# Substitutions in a minibinder against a CdiI immunity protein domain

Target, a CdiI immunity protein domain-containing protein from Bradymonadales (possibly one domain of it): MNSNTERPQSLLDRWADFIRDVARGYTFTIYDYENDLSIRDHLERMFVELNSDSVSALIQQRVEVLDDVYRRVTTFVESPPWKHSRDKSDLSWWWHRVPNKLVGDLAEDLKDL

Starting binder, 64 residues: MSEEKKEEILEELIELMEILSELLQMLKEKIANGEGVDFDIADRIFEVNAMFSEAYEEYMEVSQ

Folding the sequences together gives this model.
């Protein structure tokens, strides 16, 4: 039994938690990072399904605030290092960003590229 | 009765969004001033986001 309303709240909380980790220093692997970053793809699909009522607008505004935090803790790259992105030319904007603070396994994995 | 509760929660959601917008502006100003990412402000954004999630769940329960 699936409830789409529970998935949107869980995705929003996970996006926020991921951004918190990036801001403080994301220490897990590049594969973990790609998996976490894909949460934003799922949120984008959720927006396609939402109606244009006032509650849906508030959800979109909340994501925009979180997105701005993500932009502030990351930097744009023309050629992102992610395996997910290697064969695609029309990536969403979040796939074009890498953390400003590079530590732990992610930092080591990015050196090997 | 249910409609009045929905309106109260919706008003709370709007107020929480106003707080989030102000906190984000404060974060942007700190970065623009060369102070970097202010983690106290970022933590407050994450806390208010959690409050929004809780209020939103209540809104959805009342709206069934």
């Amino acid at each position: 039994m699936n409830s789409n309303t529970e998935r949107p709240q869980s995705l929003l909380d996970r996006w926020a938690d991921f951004i918190r980790d990036v801001a403080r220093g994301y220490t897990f692997t590049i594969y973990d990072y790609e998996n976490d970053l894909s949460i934003r793809d799922h949120l984008e699909r959720m927006f396609v399904e939402l109606n244009s009522d006032s509650v849906s607008a508030l959800i979109q505004q909340r994501v925009e605030v979180l997105d701005d935090v993500y932009r502030r803790v990351t930097t744009f790259v023309e050629s992102p290092p992610w395996k997910h992105s290697r064969d695609k030319s029309d990536l969403s904007w979040w796939w074009h960003r890498v953390p400003n603070k590079l530590v732990g396994d992610l930092a080591e994995d990015l050196k090997d590229l | 009765m249910s409609e009045e509760k929905k309106e109260e929660i919706l008003e709370e959601l709007i107020e929480l969004m106003e707080i989030l917008s102000e906190l984000l502006q404060m974060l942007k100003e700190k970065i623009a001033n060369g102070e970097g990412v202010d983690f106290d402000i970022a933590d407050r954004i994450f806390e208010v986001n959690a409050m929004f999630s809780e209020a939103y769940e209540e809104y959805m329960e009342v709206s069934q």

The binder's two helices lay against a mostly helical site. Helix 1 ran along target residues Leu58, Gln61, Arg62, Val65, Asp68, Val69 and Arg72. Helix 2 shared part of that strip and also reached target Gln9, Asp13, Ile19, Arg20, Ala23, Arg24, Val55 and Ile59.

All structures and binding effects here were computed, and none was measured. Each mutant was made from the best design so far, called the template, and compared with it.

## 1. Tyr56Ile

Tyr56Ile gave a predicted loss. On binder helix 2, the tyrosine had rested against target Gln9, Val55 and Ile59. The mutant could not be placed reliably on the target, perhaps because a short, branched side chain could not span that mixed polar and nonpolar patch.

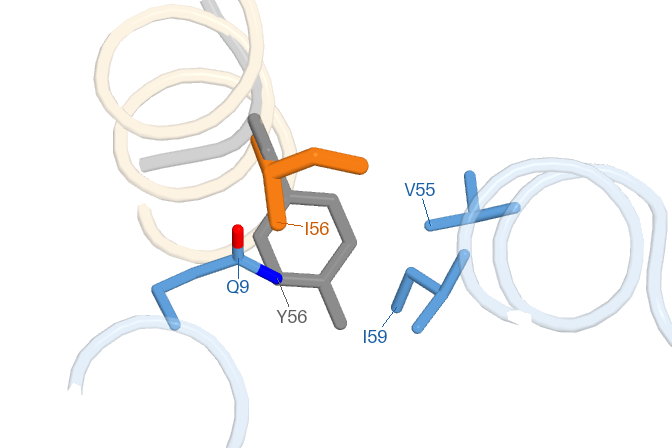
Tyr56Ile with target Gln9, Val55 and Ile59, showing the old side chain in gray, the new one in orange and target residues in blue. These views use one predicted model apiece and draw its polar contacts as dashes; the description keeps to bonds found in a majority of the models.

## 2. Ile14Val

Ile14Val was predicted to be neutral. The isoleucine on helix 1 had leaned on target Leu58, which valine, one carbon smaller, only grazed. That contact seemed to matter little, and the template kept Ile14.

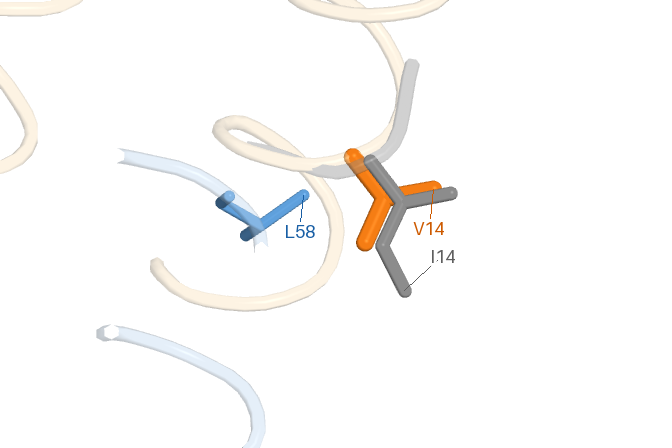
Ile14Val beside target Leu58.

## 3. Glu57Asp

With Glu57Asp, the modelled interaction stayed about the same. This helix 2 position traded contact with target Gln9 for a salt bridge to target Arg7, while binder Leu27 and Phe39 lost touch with target Val69 and Arg24, respectively. The changes may have offset one another, and Glu57 stayed.

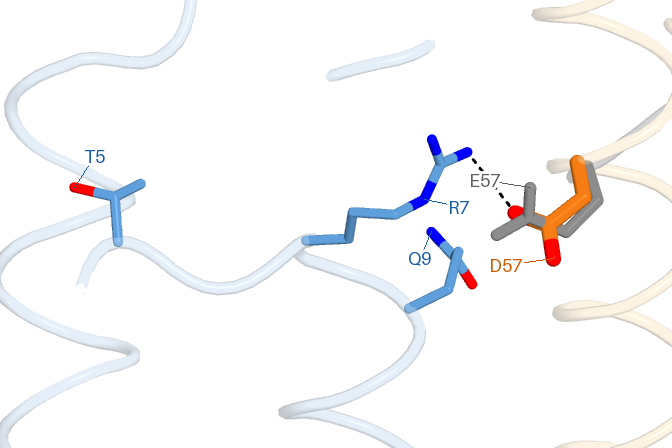
Glu57Asp with target Thr5, Arg7 and Gln9.

## 4. Leu13Ala

The Leu13Ala mutant was expected to be a weaker binder. Leu13 on helix 1 had only brushed target Leu58, yet the mutant had no dependable modelled position. So faint a contact did not explain the loss, though the leucine may have supported the binder's own fold.

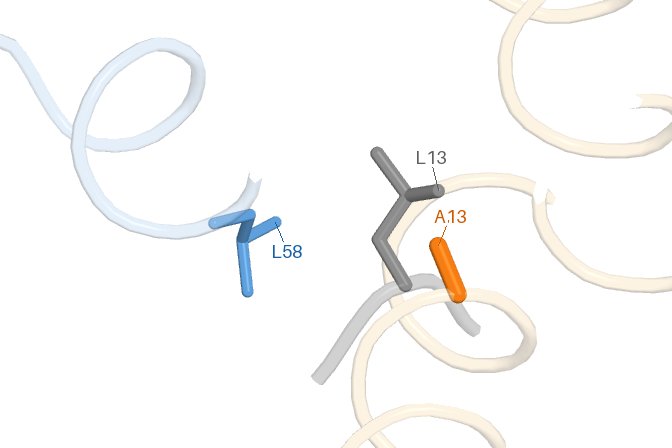
Leu13Ala near target Leu58.

## 5. Ile14Lys/Phe39Gln

Ile14Lys/Phe39Gln produced a large predicted gain and became the template. Lys14 maintained contact with target Leu58, as lysine's long hydrocarbon stem allows. On helix 2, Phe39 had lain against target Ala23 and Arg24, which glutamine scarcely reached. Binder Asn49 gained a hydrogen bond to target Asp13, and binder Leu27 lost its contact with target Val69.

Polar groups may have suited these two positions better than hydrophobic ones, but neither substitution could be credited separately.

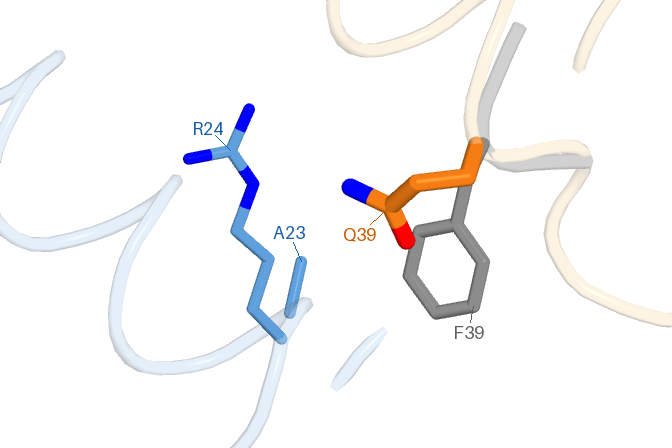
Phe39Gln with target Ala23 and Arg24.

## 6. Leu10Phe/Tyr56His

The Leu10Phe/Tyr56His mutant was predicted to bind more tightly, and both substitutions were carried forward. Leu10 on helix 1 had skimmed target Ser54, Val55 and Leu58, whereas the larger phenylalanine settled against all three. His56 gave up tyrosine's contact with target Pro8, retained Gln9, Val55 and Ile59, and added a hydrogen bond to Gln9. The fuller packing, the new bond or both could have been responsible.

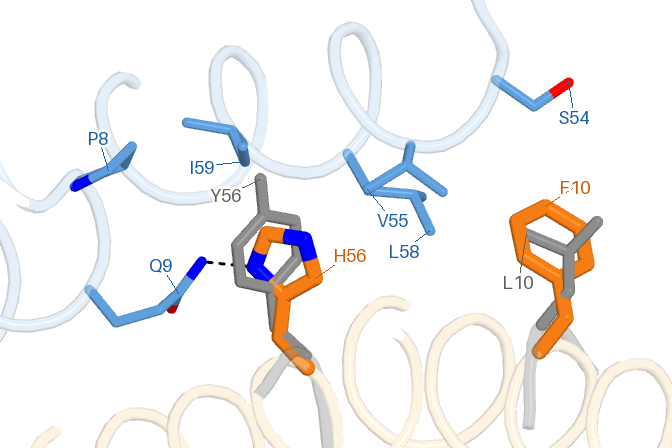
Tyr56His and Leu10Phe with target Pro8, Gln9, Ser54, Val55, Leu58 and Ile59.

## 7. Ala32Glu

Ala32Glu was predicted to be strongly deleterious. Neither side chain at this helix 1 position made lasting contact with the target. Farther away, binder Glu57 lost the template's salt bridge to target Arg7 and binder Asn49 lost a backbone hydrogen bond with target Arg62, while binder Leu20 moved against Arg62. Any effect was presumably indirect, and the contacts did not reveal its cause.

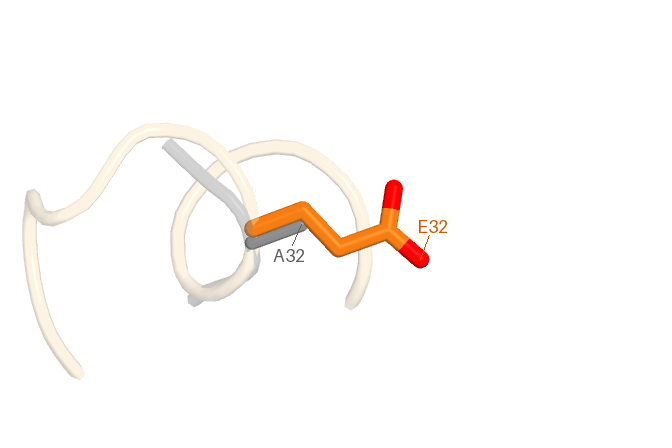
Ala32Glu, with no target residue near enough to be drawn.

## 8. Leu13Gln/Leu20Val

The modelled interaction weakened with Leu13Gln/Leu20Val. Both helix 1 leucines had been marginal contacts, Leu13 with target Leu58 and Leu20 with target Arg62 and Val65. Gln13 now sat against Leu58 and Val20 against Val65. However, binder Met17 lost target Arg62, binder Phe52 lost target Leu58, and the hydrogen bond from binder Asn49 to target Asp13 disappeared. Closer local contact may have come at the expense of neighbouring positions.

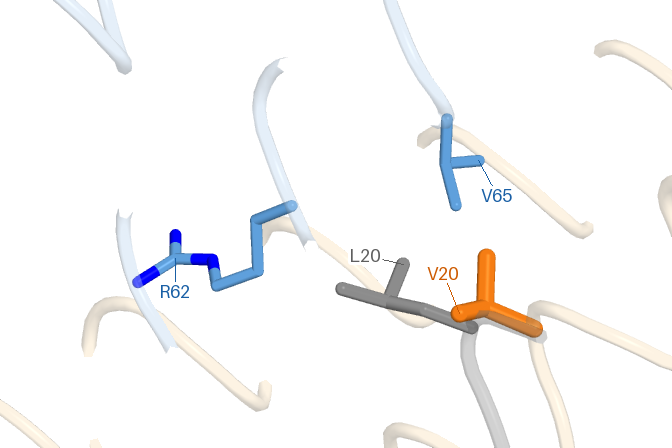
Leu20Val with target Arg62 and Val65.

## 9. Glu57His

Glu57His left predicted binding essentially unchanged. Glutamate's salt bridge to target Arg7 and contact with target Gln9 gave way to a hydrogen bond with target Glu6. Binder Ser53 exchanged packing for a backbone hydrogen bond with Gln9, and binder Asn49 lost bonds to target Asp13 and Arg62. Position 57 appeared to accept different polar partners, and the template was retained.

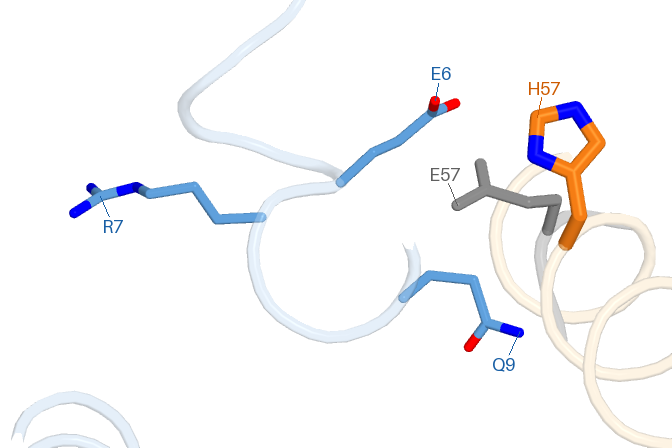
Glu57His with target Glu6, Arg7 and Gln9.

## 10. Asn49Phe/His56Phe

A large predicted loss followed Asn49Phe/His56Phe. On helix 2, Asn49 had hydrogen-bonded to target Asp13 and Arg62, and His56 to target Gln9. Phenylalanine side chains can make none of these bonds, and the mutant's placement became uncertain. A bulky nonpolar ring between two charged target residues was a plausible cause, although the change at 56 could also have contributed.

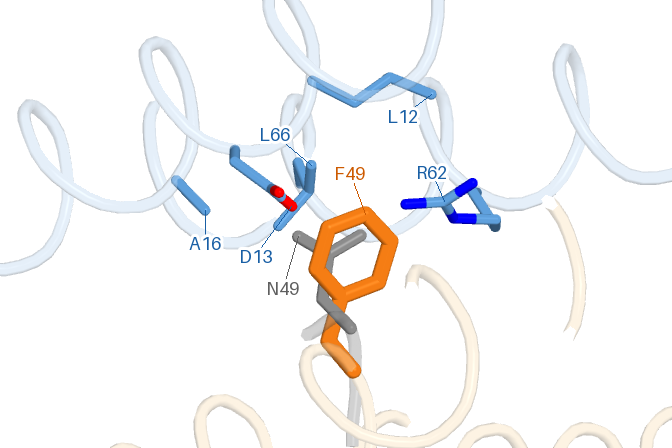
Asn49Phe laid onto the earlier design's pose, with target Leu12, Asp13, Ala16, Arg62 and Leu66.

## 11. Leu27Ile

Leu27Ile was expected to make a much weaker binder. Both isomers at this helix 1 position made only glancing contact with target Val69, so the contacts offered no explanation. Isoleucine branches closer to the backbone and may have fitted the helix less well.

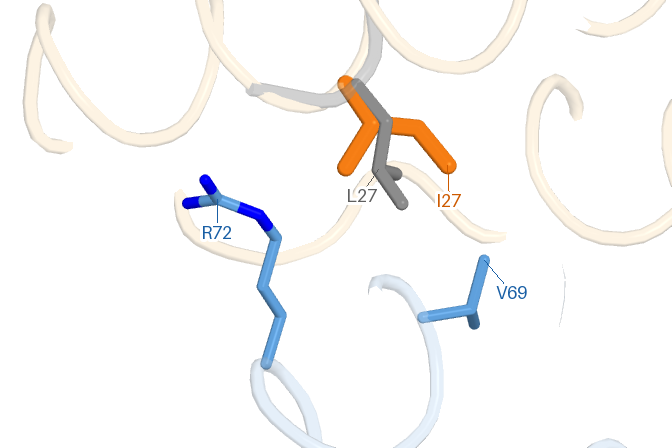
Leu27Ile with target Val69 and Arg72.

## 12. Phe10Ile/Glu57Val

Phe10Ile/Glu57Val was predicted to bind more weakly. Of the ring's target partners Ser54, Val55 and Leu58, Ile10 kept only Val55. Val57 still met target Gln9 but could not form the salt bridge to Arg7. Binder Leu13 and Lys14 both gained contact with target Leu58, and Leu13 also with Val55, without making up the difference. Since histidine at 57 had been tolerated without the bridge, the missing ring was a reasonable suspect, though valine's effect was not isolated.

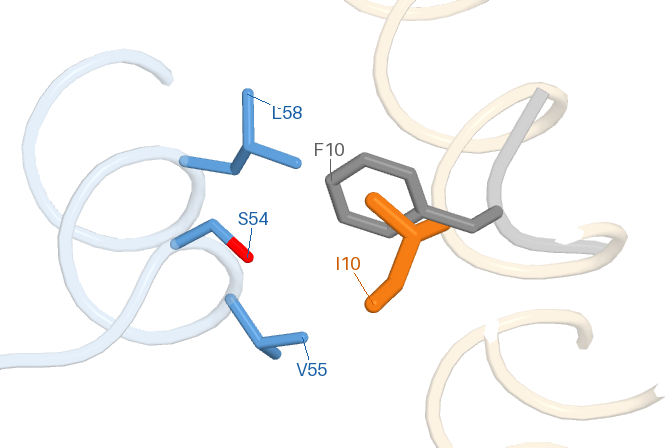
Phe10Ile with target Ser54, Val55 and Leu58.

## 13. Leu27Phe

Leu27Phe was predicted to be beneficial and entered the template. Where leucine had hardly reached target Val69, phenylalanine lay against both Val69 and Arg72. Binder Gln39 also gained contact with target Ala23. A broad ring suits both a valine and the long side chain of arginine, and it probably supplied reach that leucine and isoleucine lacked.

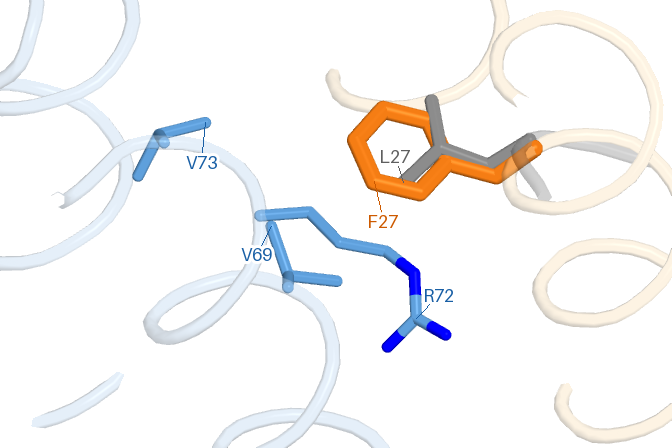
Leu27Phe with target Val69, Arg72 and Val73.

## 14. Leu24Tyr/Ile31Val

With Leu24Tyr/Ile31Val, the modelled interaction became much weaker. On helix 1, Tyr24 preserved leucine's contacts with target Val65 and Asp68 and added a hydrogen bond to Asp68. Val31, like isoleucine, touched target Arg72. Binder Leu20 gained contact with target Arg62 and Val65, while binder Lys28 moved away from Arg72, losing both packing and a like-charge approach. These shifts did not account for so large a loss, and the extra hydrogen bond did not prevent it.

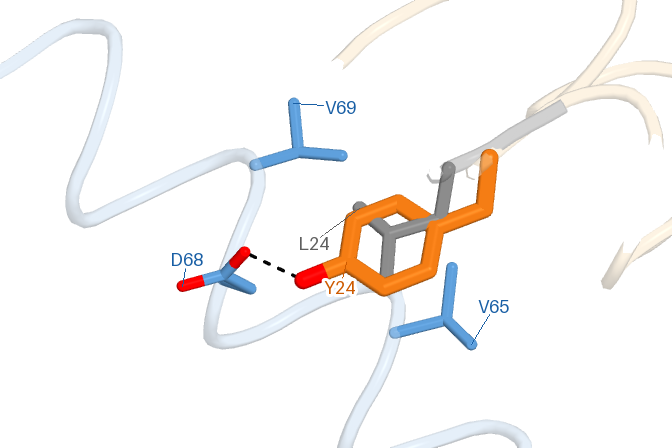
Leu24Tyr with target Val65, Asp68 and Val69.

## 15. Phe46Asp/His56Val

Phe46Asp/His56Val caused a large predicted loss. From helix 2, Phe46 had covered target Ala16, Ile19, Arg20, Leu66 and Val69, and no trustworthy arrangement emerged for the mutant. Aspartate would put a small charged group into that largely nonpolar patch. Val56 also removed the ring that had bonded to target Gln9, recalling Tyr56Ile, so both substitutions may have hurt.

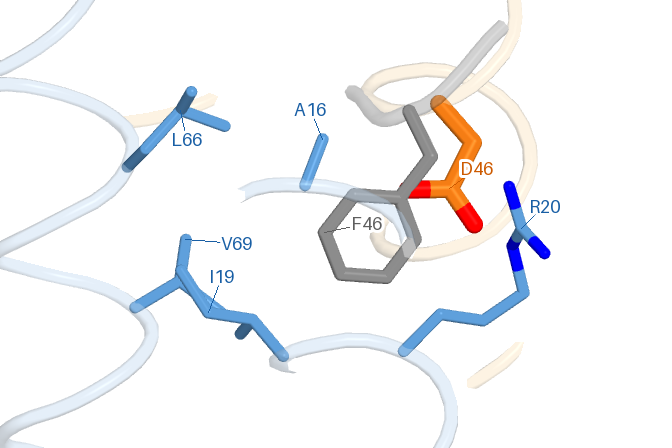
Phe46Asp laid onto the earlier design's pose, with target Ala16, Ile19, Arg20, Leu66 and Val69.

## 16. Asn49Asp

Asn49Asp gave a predicted gain and was kept. Asparagine's hydrogen bonds with target Arg62 were replaced by a salt bridge and close packing, which apparently outweighed the nearby negative charge of target Asp13. Binder Lys14 gained contact with target Leu58, Phe52 with target Ile59, and Ser53 a backbone hydrogen bond with target Gln9. Binder Gln39 and Ser53 lost hydrogen bonds to the target's Ala23 backbone and Arg62, respectively, and binder Phe46 lost target Leu66.

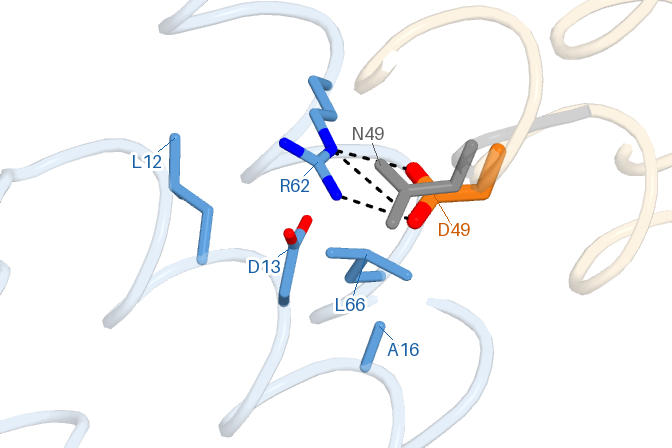
Asn49Asp with target Leu12, Asp13, Ala16, Arg62 and Leu66.

## The final design and what the target favored

The best design carried Leu10Phe/Ile14Lys/Leu27Phe/Phe39Gln/Asn49Asp/Tyr56His. It had a confidently modelled interface and was predicted to bind far more tightly than the start.

Final sequence: MSEEKKEEIFEELKELMEILSELLQMFKEKIANGEGVDQDIADRIFEVDAMFSEAHEEYMEVSQ

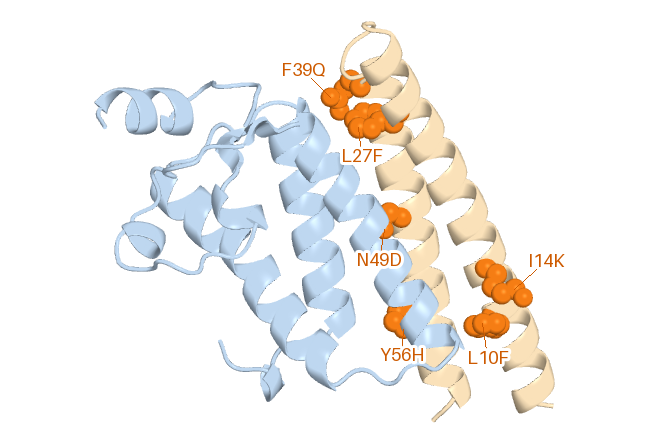
The final complex, with the target in pale blue, the binder in pale orange and side chains that differ from the start as orange spheres.

The predictions favored broad hydrophobic coverage of the target helix running from Ser54 to Val73, with binder Phe10 at one end, Phe27 at the other, and Met17, Leu24 and Phe52 between. Binder Phe46 covered target Ile19 and Arg20. Among the polar contacts, they favored a small acid at binder 49 facing target Arg62, and a ring able to hydrogen-bond at 56, although His56 finally retained only its contact with target Ile59.

Binder Ser53 bonded to target Gln9 and Asp13, while binder Lys28 and Asp43 formed salt bridges with target Asp68 and Arg24, respectively; these three were never varied. Binder position 57 accepted several polar residues, and Lys14 with Gln39 was favored as a pair. Only Phe27 and Asp49 showed predicted gains on their own.

The predictions argued against isoleucine at binder 27 or 56, alanine at 13 and glutamate at 32, even though the last two positions had little or no target contact. Less certainly, because these changes came in pairs, they also disfavored a smaller side chain at 10, a charge at 46, a nonpolar ring at 49, and tyrosine at 24 with valine at 31.